Changes to a nanobody designed against the glyoxalase-family protein MCEE

The target was glyoxalase/bleomycin resistance protein/dioxygenase (MCEE, epi).

Target sequence: MGAVDHVGIASESIESAMAFWEILGFVPLQTHVNDEQGVKIKMLESPGSPTRIELLEPLGPDTPVGRFISRRGAGIQQLAIRVENIEESIARLVESGVRMVDQRPANGTEGSRIAFVHPSSTGGVLVELVEHAD

Starting nanobody, numbered sequentially along the chain: EVQLVESGGGVVQPGGSLRLSCAASGFNLDDADMSWVRQAPGKGPEWVSYILKGYWLLRYADSVKGRFTISRDNSKNTLYLQMNSLRPEDTALYYCAKPLFNPESVNVDLSSQGTLVTVSS

Folding the sequences together gives this model.
Amino acid sequence: MGAVDHVGIASESIESAMAFWEILGFVPLQTHVNDEQGVKIKMLESPGSPTRIELLEPLGPDTPVGRFISRRGAGIQQLAIRVENIEESIARLVESGVRMVDQRPANGTEGSRIAFVHPSSTGGVLVELVEHAD
Amino acid sequence: EVQLVESGGGVVQPGGSLRLSCAASGFNLDDADMSWVRQAPGKGPEWVSYILKGYWLLRYADSVKGRFTISRDNSKNTLYLQMNSLRPEDTALYYCAKPLFNPESVNVDLSSQGTLVTVSS
Repeated sequence: MGAVDHVGIASESIESAMAFWEILGFVPLQTHVNDEQGVKIKMLESPGSPTRIELLEPLGPDTPVGRFISRRGAGIQQLAIRVENIEESIARLVESGVRMVDQRPANGTEGSRIAFVHPSSTGGVLVELVEHAD
Repeated sequence: EVQLVESGGGVVQPGGSLRLSCAASGFNLDDADMSWVRQAPGKGPEWVSYILKGYWLLRYADSVKGRFTISRDNSKNTLYLQMNSLRPEDTALYYCAKPLFNPESVNVDLSSQGTLVTVSS
């Protein structure tokens, strides 16, 4: 049903965090800004890994990632699960009693569609469902 | 006693700004999903924005994205909605709420009484 698409890592600075991953052979893709969440995003990929690393830098202290850092420090903030059909995945989760944040898909990067699962249903992890464009 | 008390409504011209406040008592806002809902005259309620407990995620209705900002000050136990670039169609009774199930839902566990925002020239 799903695979781990990427791991989102909160960091005070993408530039300073990136050096470690580059040593392991990860290369940066485009930087994106998500204004709604107030975060700068840099996706990293490696030929040896189907799962990507997503570096998250807050644009300010009063943002989800900014507050994550102030409470917990830098670290893994979210997990993204790749799904084949996001509407079917949402419906299946809702039918099973899982609390969704997004009741229907939202736009993601590069034509993808996403939906967040409420952390109360995941044991405290912010889980993102992602469906890639064909 | 659990209460939500809102303030900050009023009359403003198109293009203007208002900041709504919602003070909570009897519970910690950081422990709850919180939302702003509006109801235009003669219309049903419409979800505007929410903030998840613990500040995990923010969401906005498409009609207000880029113009409205939700935030929370935990030291004052107060929720805010900053409304910029106001339009006549933003005219409504605005209230803050603790949603019952889905944060985007207009079905609420607790709500304030509401404050009227009127946008007209």

All structures and outcomes described here were predicted by computation, and none was measured in an experiment.

1. The first round changed binder Tyr55 to Gln, Phe101 to Ser and Asn102 to Val. Tyr55 had lain against target Asp62, Thr63, Pro64 and Arg67, while the Phe101 backbone had hydrogen-bonded to target Arg99, and Asn102 to target Gln103. The set was predicted to be very harmful, and the starting design remained the running best. The variant could not be placed reliably on the target, leaving the cause unclear.

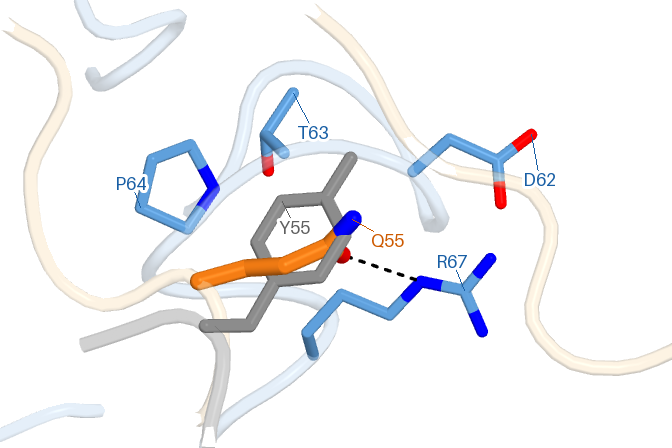
Binder Tyr55 to Gln, with the old side chain gray, the new one orange, and target Asp62, Thr63, Pro64 and Arg67 blue. These views use one predicted model apiece and draw its polar contacts as dashes; the description keeps to bonds found in a majority of the models.

2. Binder Trp56 was changed to Tyr and Leu58 to Val. Trp56 had contacted target Phe68, Arg72, Gln77, Pro119 and Leu126, and Leu58 had rested on target Pro64 with a backbone hydrogen bond to Gln37. The modelled interface deteriorated sharply, and the pair was dropped. No trustworthy binding geometry emerged to explain the loss.

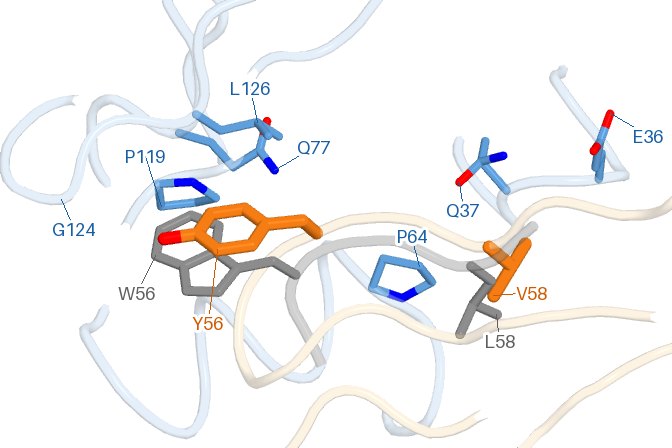
Binder Trp56 to Tyr and Leu58 to Val, near target Gln37, Pro64, Gln77 and Pro119.

3. This round changed binder Lys53 to Asn, Leu58 to Val and Pro103 to Ala. Lys53 had grazed target His118, Leu58 had met target Gln37 and Pro64, and Pro103 had brushed target Met100 and Val101. The modelled interface improved, and the variant became the running best. Asn53 made no lasting contact, Val58 kept the leucine's contacts, and Ala103 lay against target Val101 with a hydrogen bond between their backbones. Alanine has the backbone NH that proline lacks, which may have helped. Binder Leu52 also gained contact with target Pro119, although several interactions were lost, including the salt bridge from binder Arg59 to target Glu36.

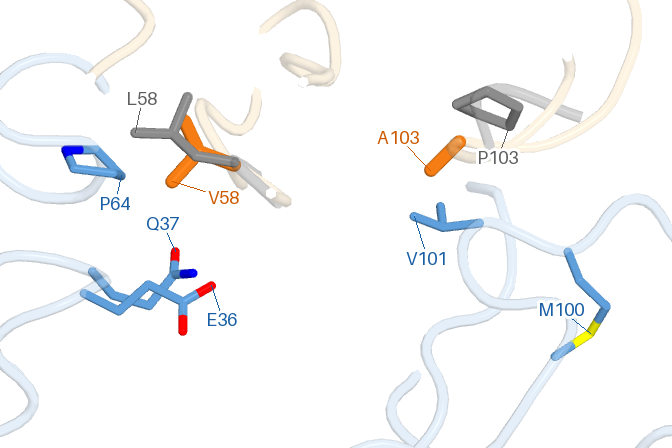
Binder Leu58 to Val and Pro103 to Ala, with target Gln37, Pro64, Met100 and Val101.

4. Binder Trp56, now against target Pro64 and Phe68, was changed to Ile, and Val58, beside target Gln37 and Pro64, to Gln. Predicted to be strongly harmful, the changes were discarded. Ile56 contacted target Leu56, Pro64, Val65 and Gln77 but not Phe68, and Gln58 lost the backbone bond to target Gln37. This stretch of the binder had probably slipped out of position.

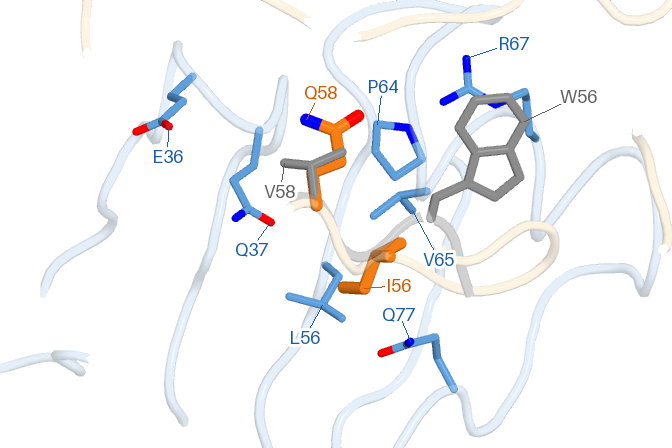
Binder Trp56 to Ile and Val58 to Gln, with the old binder overlaid on the new pose near target Gln37, Pro64 and Gln77.

5. Binder Arg59 was changed to Tyr and Glu104 to Val. They had formed salt bridges with target Asp102 and Arg104, respectively, and Arg59 had also touched target Phe116. The modelled interface deteriorated, so neither change was kept. Tyr59 rested on target Val101 and Asp102, and Val104 on the same aspartate. These uncharged contacts were probably poor substitutes for charge pairing.

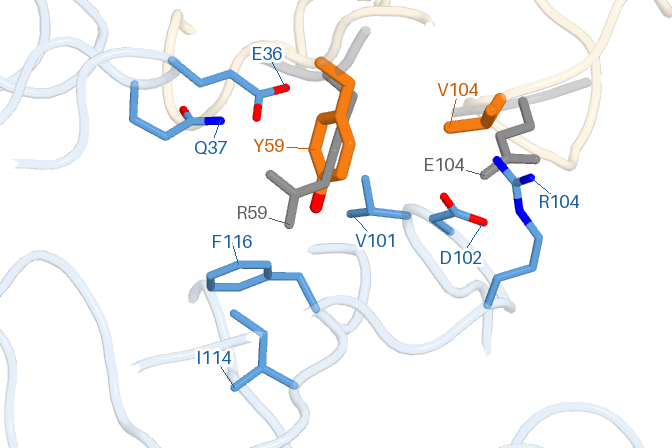
Binder Arg59 to Tyr and Glu104 to Val, beside target Val101, Asp102, Arg104 and Phe116.

6. The next changes were binder Asp33 to Asn and Tyr50 to Met. Asp33 had made a salt bridge with target Arg99 and a hydrogen bond to His118, and Tyr50 had leaned on target Val101. The pair was predicted to be very harmful and was set aside. No dependable complex was obtained. Neutral asparagine cannot form the salt bridge, a plausible cause, though losing the tyrosine ring may also have mattered.

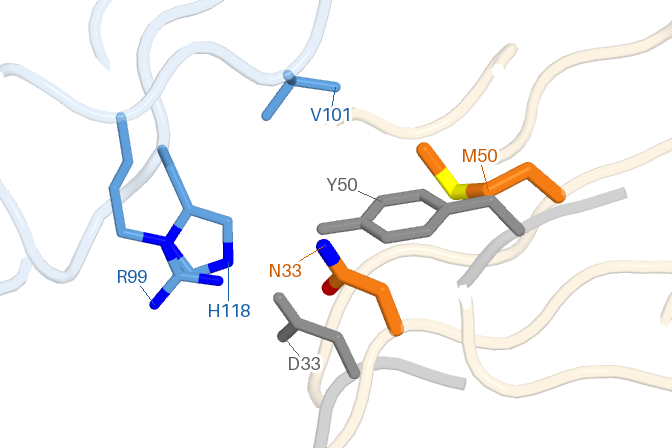
Binder Asp33 to Asn and Tyr50 to Met, with target Arg99, Val101 and His118.

7. Binder Tyr55, by now against target Arg72 and Pro119, was changed to Gly, and Trp56, against target Pro64 and Phe68, to Tyr. The combination was predicted to be helpful and became the running best. The Gly55 backbone hydrogen-bonded to target Arg67, while Tyr56 settled against target Arg67, Phe68 and Arg71 and made a backbone hydrogen bond to Gln77. Small, flexible glycine may have let the loop fit this helical patch more closely. Tyr56 had also been part of the harmful pair in round 2, so its effect probably depended on its neighbours.

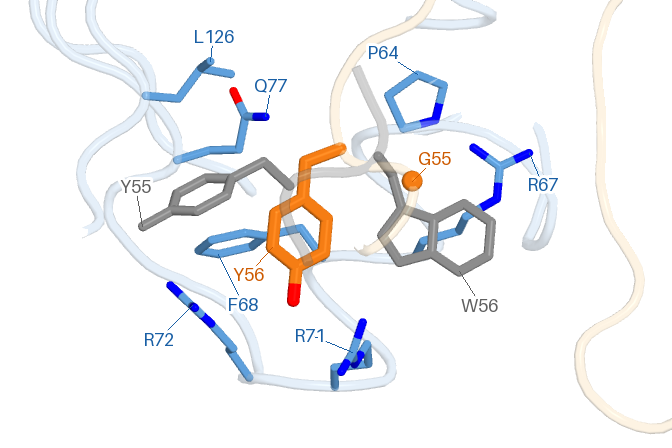
Binder Tyr55 to Gly and Trp56 to Tyr, near target Arg67, Phe68, Arg71 and Gln77.

8. Binder Tyr50, which lay on target Val101, was changed to His, and Asn53, which skimmed target His118, to Phe. The modelled interface deteriorated, and the running best stood. Phe53 contacted target His118 and Pro119, but His50 had no steady partner, and binder Tyr56 lost its contact with target Arg67 and its bond to Gln77. These losses apparently outweighed the new aromatic packing.

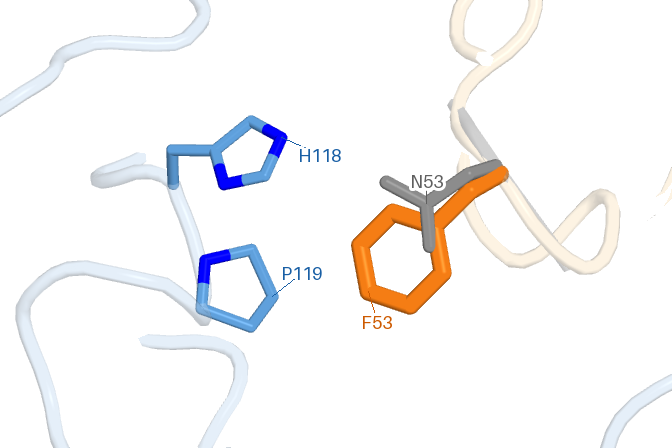
Binder Asn53 to Phe, beside target His118 and Pro119.

9. This round changed binder Ala32 to Ser, Gly54 to Asn and Phe101 to Gly. Ala32 had lacked a steady partner, Gly54 had grazed target Arg67 and Arg71, and Phe101 had brushed target Arg99 and Met100. The changes were predicted to be harmless but brought no gain and were not kept. The new residues made marginal contact at most, which probably explained the tolerance, even though the salt bridge from binder Asp30 to target Arg71 disappeared.

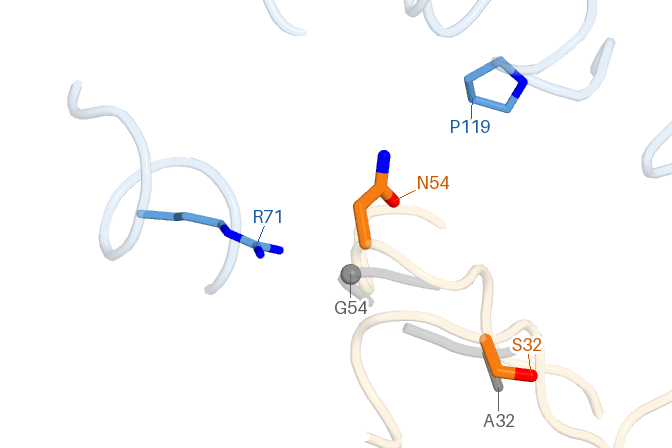
Binder Gly54 to Asn and Ala32 to Ser, with target Arg71 and Pro119.

10. Binder Gly55 was changed to Glu and Val58 to His. Their backbones had bonded to target Arg67 and Gln37, respectively, and Val58 had rested on target Pro64. The modelled interface deteriorated greatly, and both changes were dropped. Yet Glu55 formed a salt bridge with target Arg67 in place of the backbone bond, and His58 kept the valine's contacts. The contacts did not explain so large a loss.

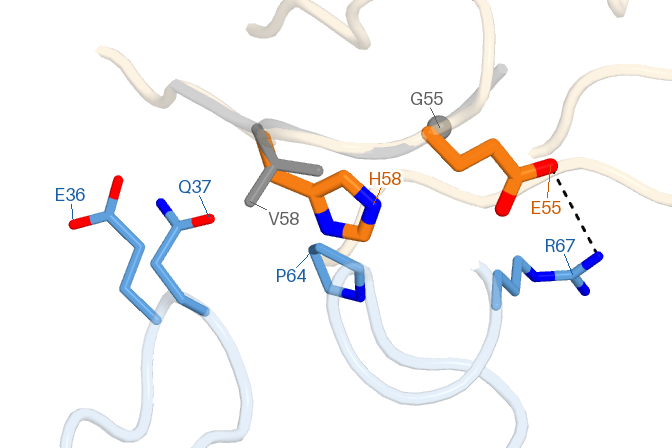
Binder Gly55 to Glu and Val58 to His, near target Gln37, Pro64 and Arg67.

11. Binder Asn102 was changed to Gly and Glu104 to Arg. Asn102 had hydrogen-bonded to target Gln103, and Glu104 had paired with target Arg104 while lying near the like-charged Asp102. The modelled interface was about as good as before, and the running best was retained. Gly102 made only glancing contacts, and the new arginine lay against target Arg104, bonding to its backbone despite their shared charge. Neither original interaction therefore seemed essential.

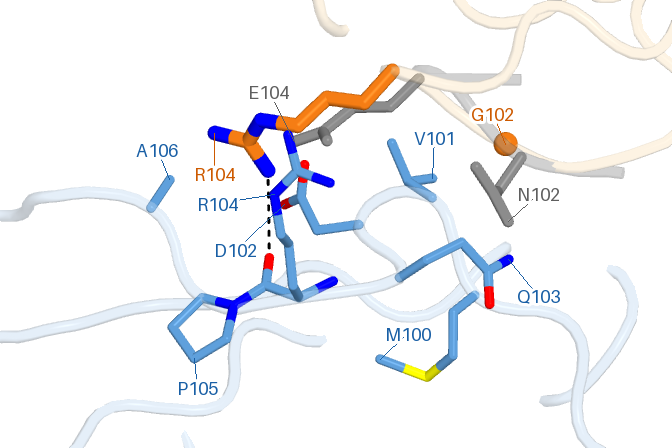
Binder Asn102 to Gly and Glu104 to Arg, with target Asp102, Gln103 and Arg104.

12. Binder Asp33 was changed to Trp, Gly54 to Ser and Tyr56 to Gln. Asp33 had engaged target Arg99 and His118, Gly54 had skimmed target Arg67 and Arg71, and Tyr56 had contacted those two arginines, Phe68 and Gln77. The trio was predicted to be severely harmful and was rejected. Its placement on the target was uncertain, perhaps because the acid at position 33 and the ring at 56 were removed together.

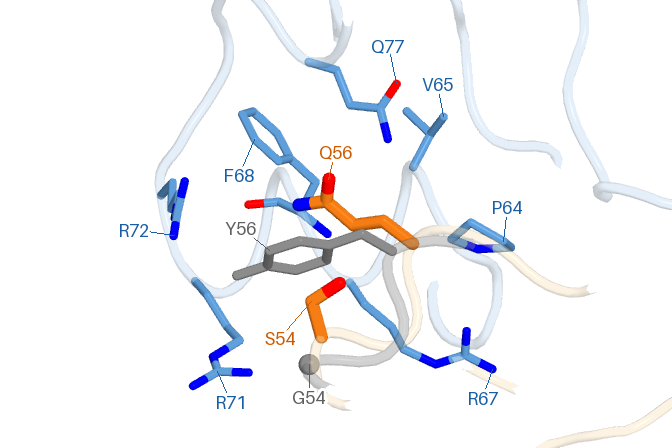
Binder Tyr56 to Gln and Gly54 to Ser, overlaid on the earlier pose near target Arg67, Phe68 and Arg71.

13. Binder Asp30, salt-bridged to target Arg71, was changed to Glu, and Tyr56, in contact with target Arg67, Phe68, Arg71 and Gln77, to Leu. The pair was predicted to be harmless, though it did not displace the running best. Glu30 preserved the salt bridge, and Leu56 kept only the contact with target Phe68. Hydrophobic packing on that ring may thus have been the main contribution of position 56.

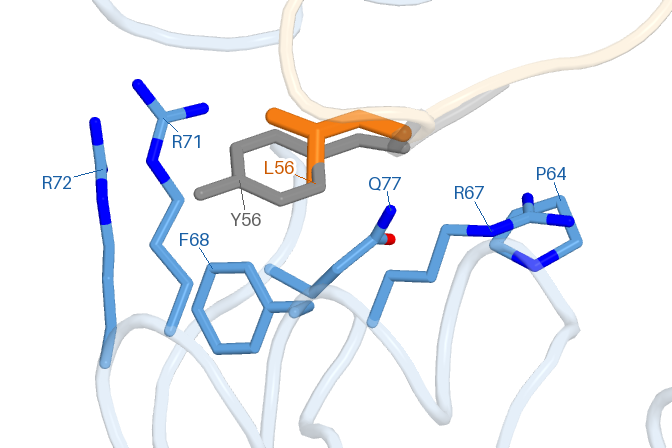
Binder Tyr56 to Leu, beside target Arg67, Phe68, Arg71 and Gln77.

14. This round changed binder Gly54, lightly touching target Arg67 and Arg71, to Asp, and Val58, at target Gln37 and Pro64, to Asn. The modelled interface deteriorated, and the variant was discarded. Asp54 made a backbone hydrogen bond to target Arg71, and Asn58 kept the valine's contacts. Binder Arg72 came close to target Arg71, so charge repulsion may have contributed, as may a polar amide against the nonpolar proline.

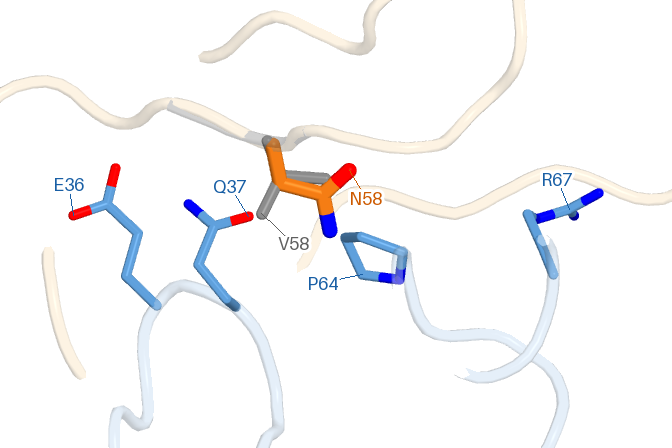
Binder Val58 to Asn, with target Glu36, Gln37, Pro64 and Arg67.

15. Binder Asp30 was changed to Trp, Tyr50 to Met and Leu57 to Trp. Asp30 had paired with target Arg71, Tyr50 had touched target Val101, and Leu57 had sat among target Val101, Phe116 and Leu126. The modelled interface deteriorated sharply, and nothing was carried forward. Trp30 lay on target Arg67 and Arg71 without a salt bridge, Met50 had no stable contact, and Trp57 met target Gln37, Gln78, Phe116 and Leu126. Binder Leu52 traded target His118 for Val101, suggesting that the added bulk had disturbed the fit.

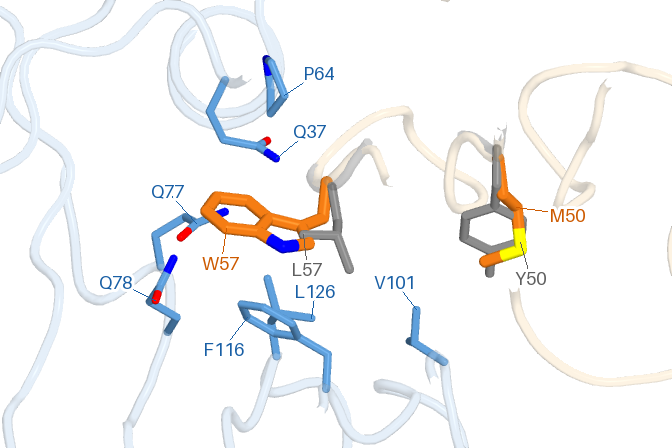
Binder Leu57 to Trp and Tyr50 to Met, near target Gln37, Val101, Phe116 and Leu126.

16. The changes here were binder Asp33 to Tyr, Asn53 to Gln and Tyr56 to Trp. Asp33 had bonded to target Arg99 and His118, Asn53 had grazed that histidine, and Tyr56 had occupied the patch around target Phe68. Together they were predicted to be very harmful and were dropped. No reliable arrangement of the proteins was found. Since earlier designs had accommodated Trp56 and position 53 made little contact, loss of Asp33 was the likeliest cause.

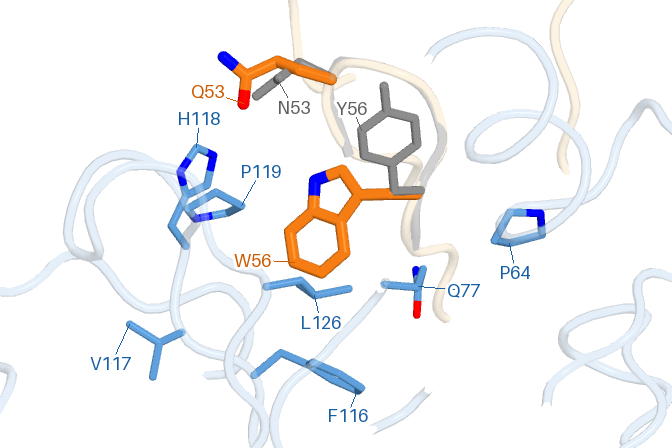
Binder Tyr56 to Trp and Asn53 to Gln, overlaid on the earlier pose near target Gln77, His118 and Pro119.

17. Binder Val58, at target Gln37 and Pro64, was changed to Lys, and Arg59, salt-bridged to target Asp102, to Ser. The modelled interface deteriorated severely, leaving the running best in place. The variant's position was too uncertain to assign contacts. A charge beside the proline, loss of the salt bridge, or both could have been responsible.

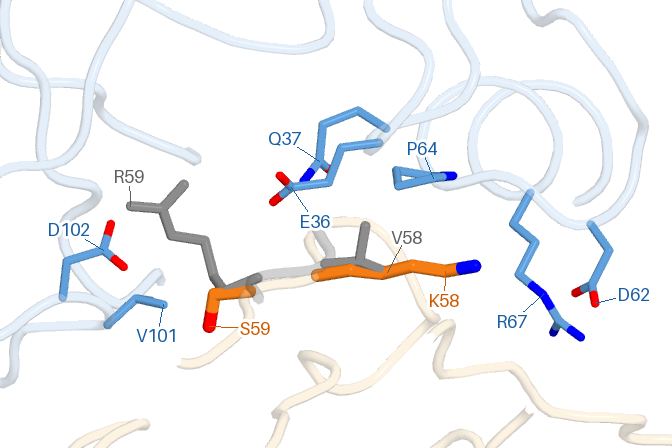
Binder Val58 to Lys and Arg59 to Ser, with target Gln37, Pro64 and Asp102.

18. Binder Leu52, which rested on target His118 and Pro119, was changed to Phe, and Asn102, hydrogen-bonded to target Gln103, to Asp. The pair was predicted to be strongly harmful and was not kept. No credible docking emerged. The larger ring may have crowded its site, or the new acid may have been repelled by target Asp102.

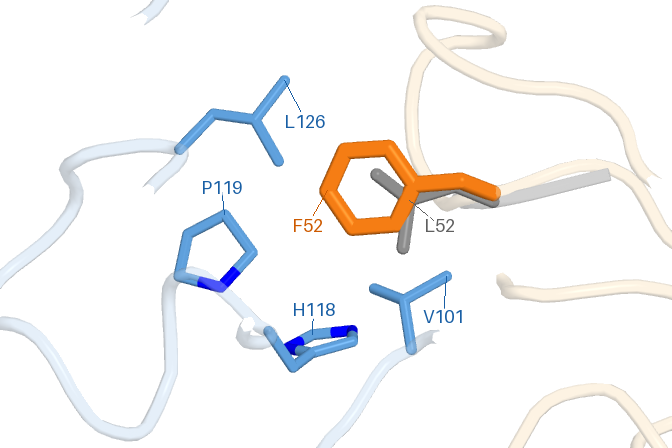
Binder Leu52 to Phe, beside target Val101, His118, Pro119 and Leu126.

The overall best design came from round 7 and carried Lys53 to Asn, Tyr55 to Gly, Trp56 to Tyr, Leu58 to Val and Pro103 to Ala. Its modelled interface was greatly improved over the start and was predicted with moderate confidence.

Final sequence: EVQLVESGGGVVQPGGSLRLSCAASGFNLDDADMSWVRQAPGKGPEWVSYILNGGYLVRYADSVKGRFTISRDNSKNTLYLQMNSLRPEDTALYYCAKPLFNAESVNVDLSSQGTLVTVSS

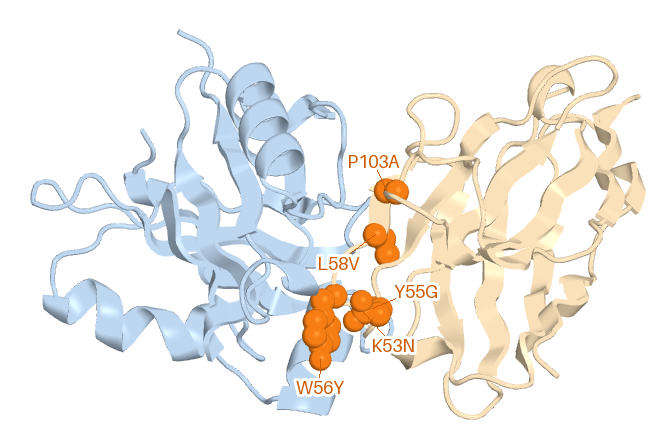
The whole final complex, with the target pale blue, the binder pale orange and the side chains that differ from the start as orange spheres.

Because every round combined changes, the preferences of single positions remained inferences. The predictions favored an acid at binder position 33, facing target Arg99 and His118, and arginine at 59, facing target Asp102. They favored a hydrophobic centre of binder Tyr50, Leu52 and Leu57 over target Val101, Phe116, His118, Pro119 and Leu126. Along the target helix, they favored binder Gly55, tyrosine or leucine at 56 against target Phe68, and a small nonpolar residue at 58 against target Pro64. Binder Ala103 supplied a backbone bond to target Val101, while binder positions 32, 101 and 104 appeared more permissive. The predictions disfavored designs that replaced binder Asp33, Tyr50 or Arg59, enlarged Leu52 or Leu57 to aromatic residues, or put a polar or charged side chain at position 58.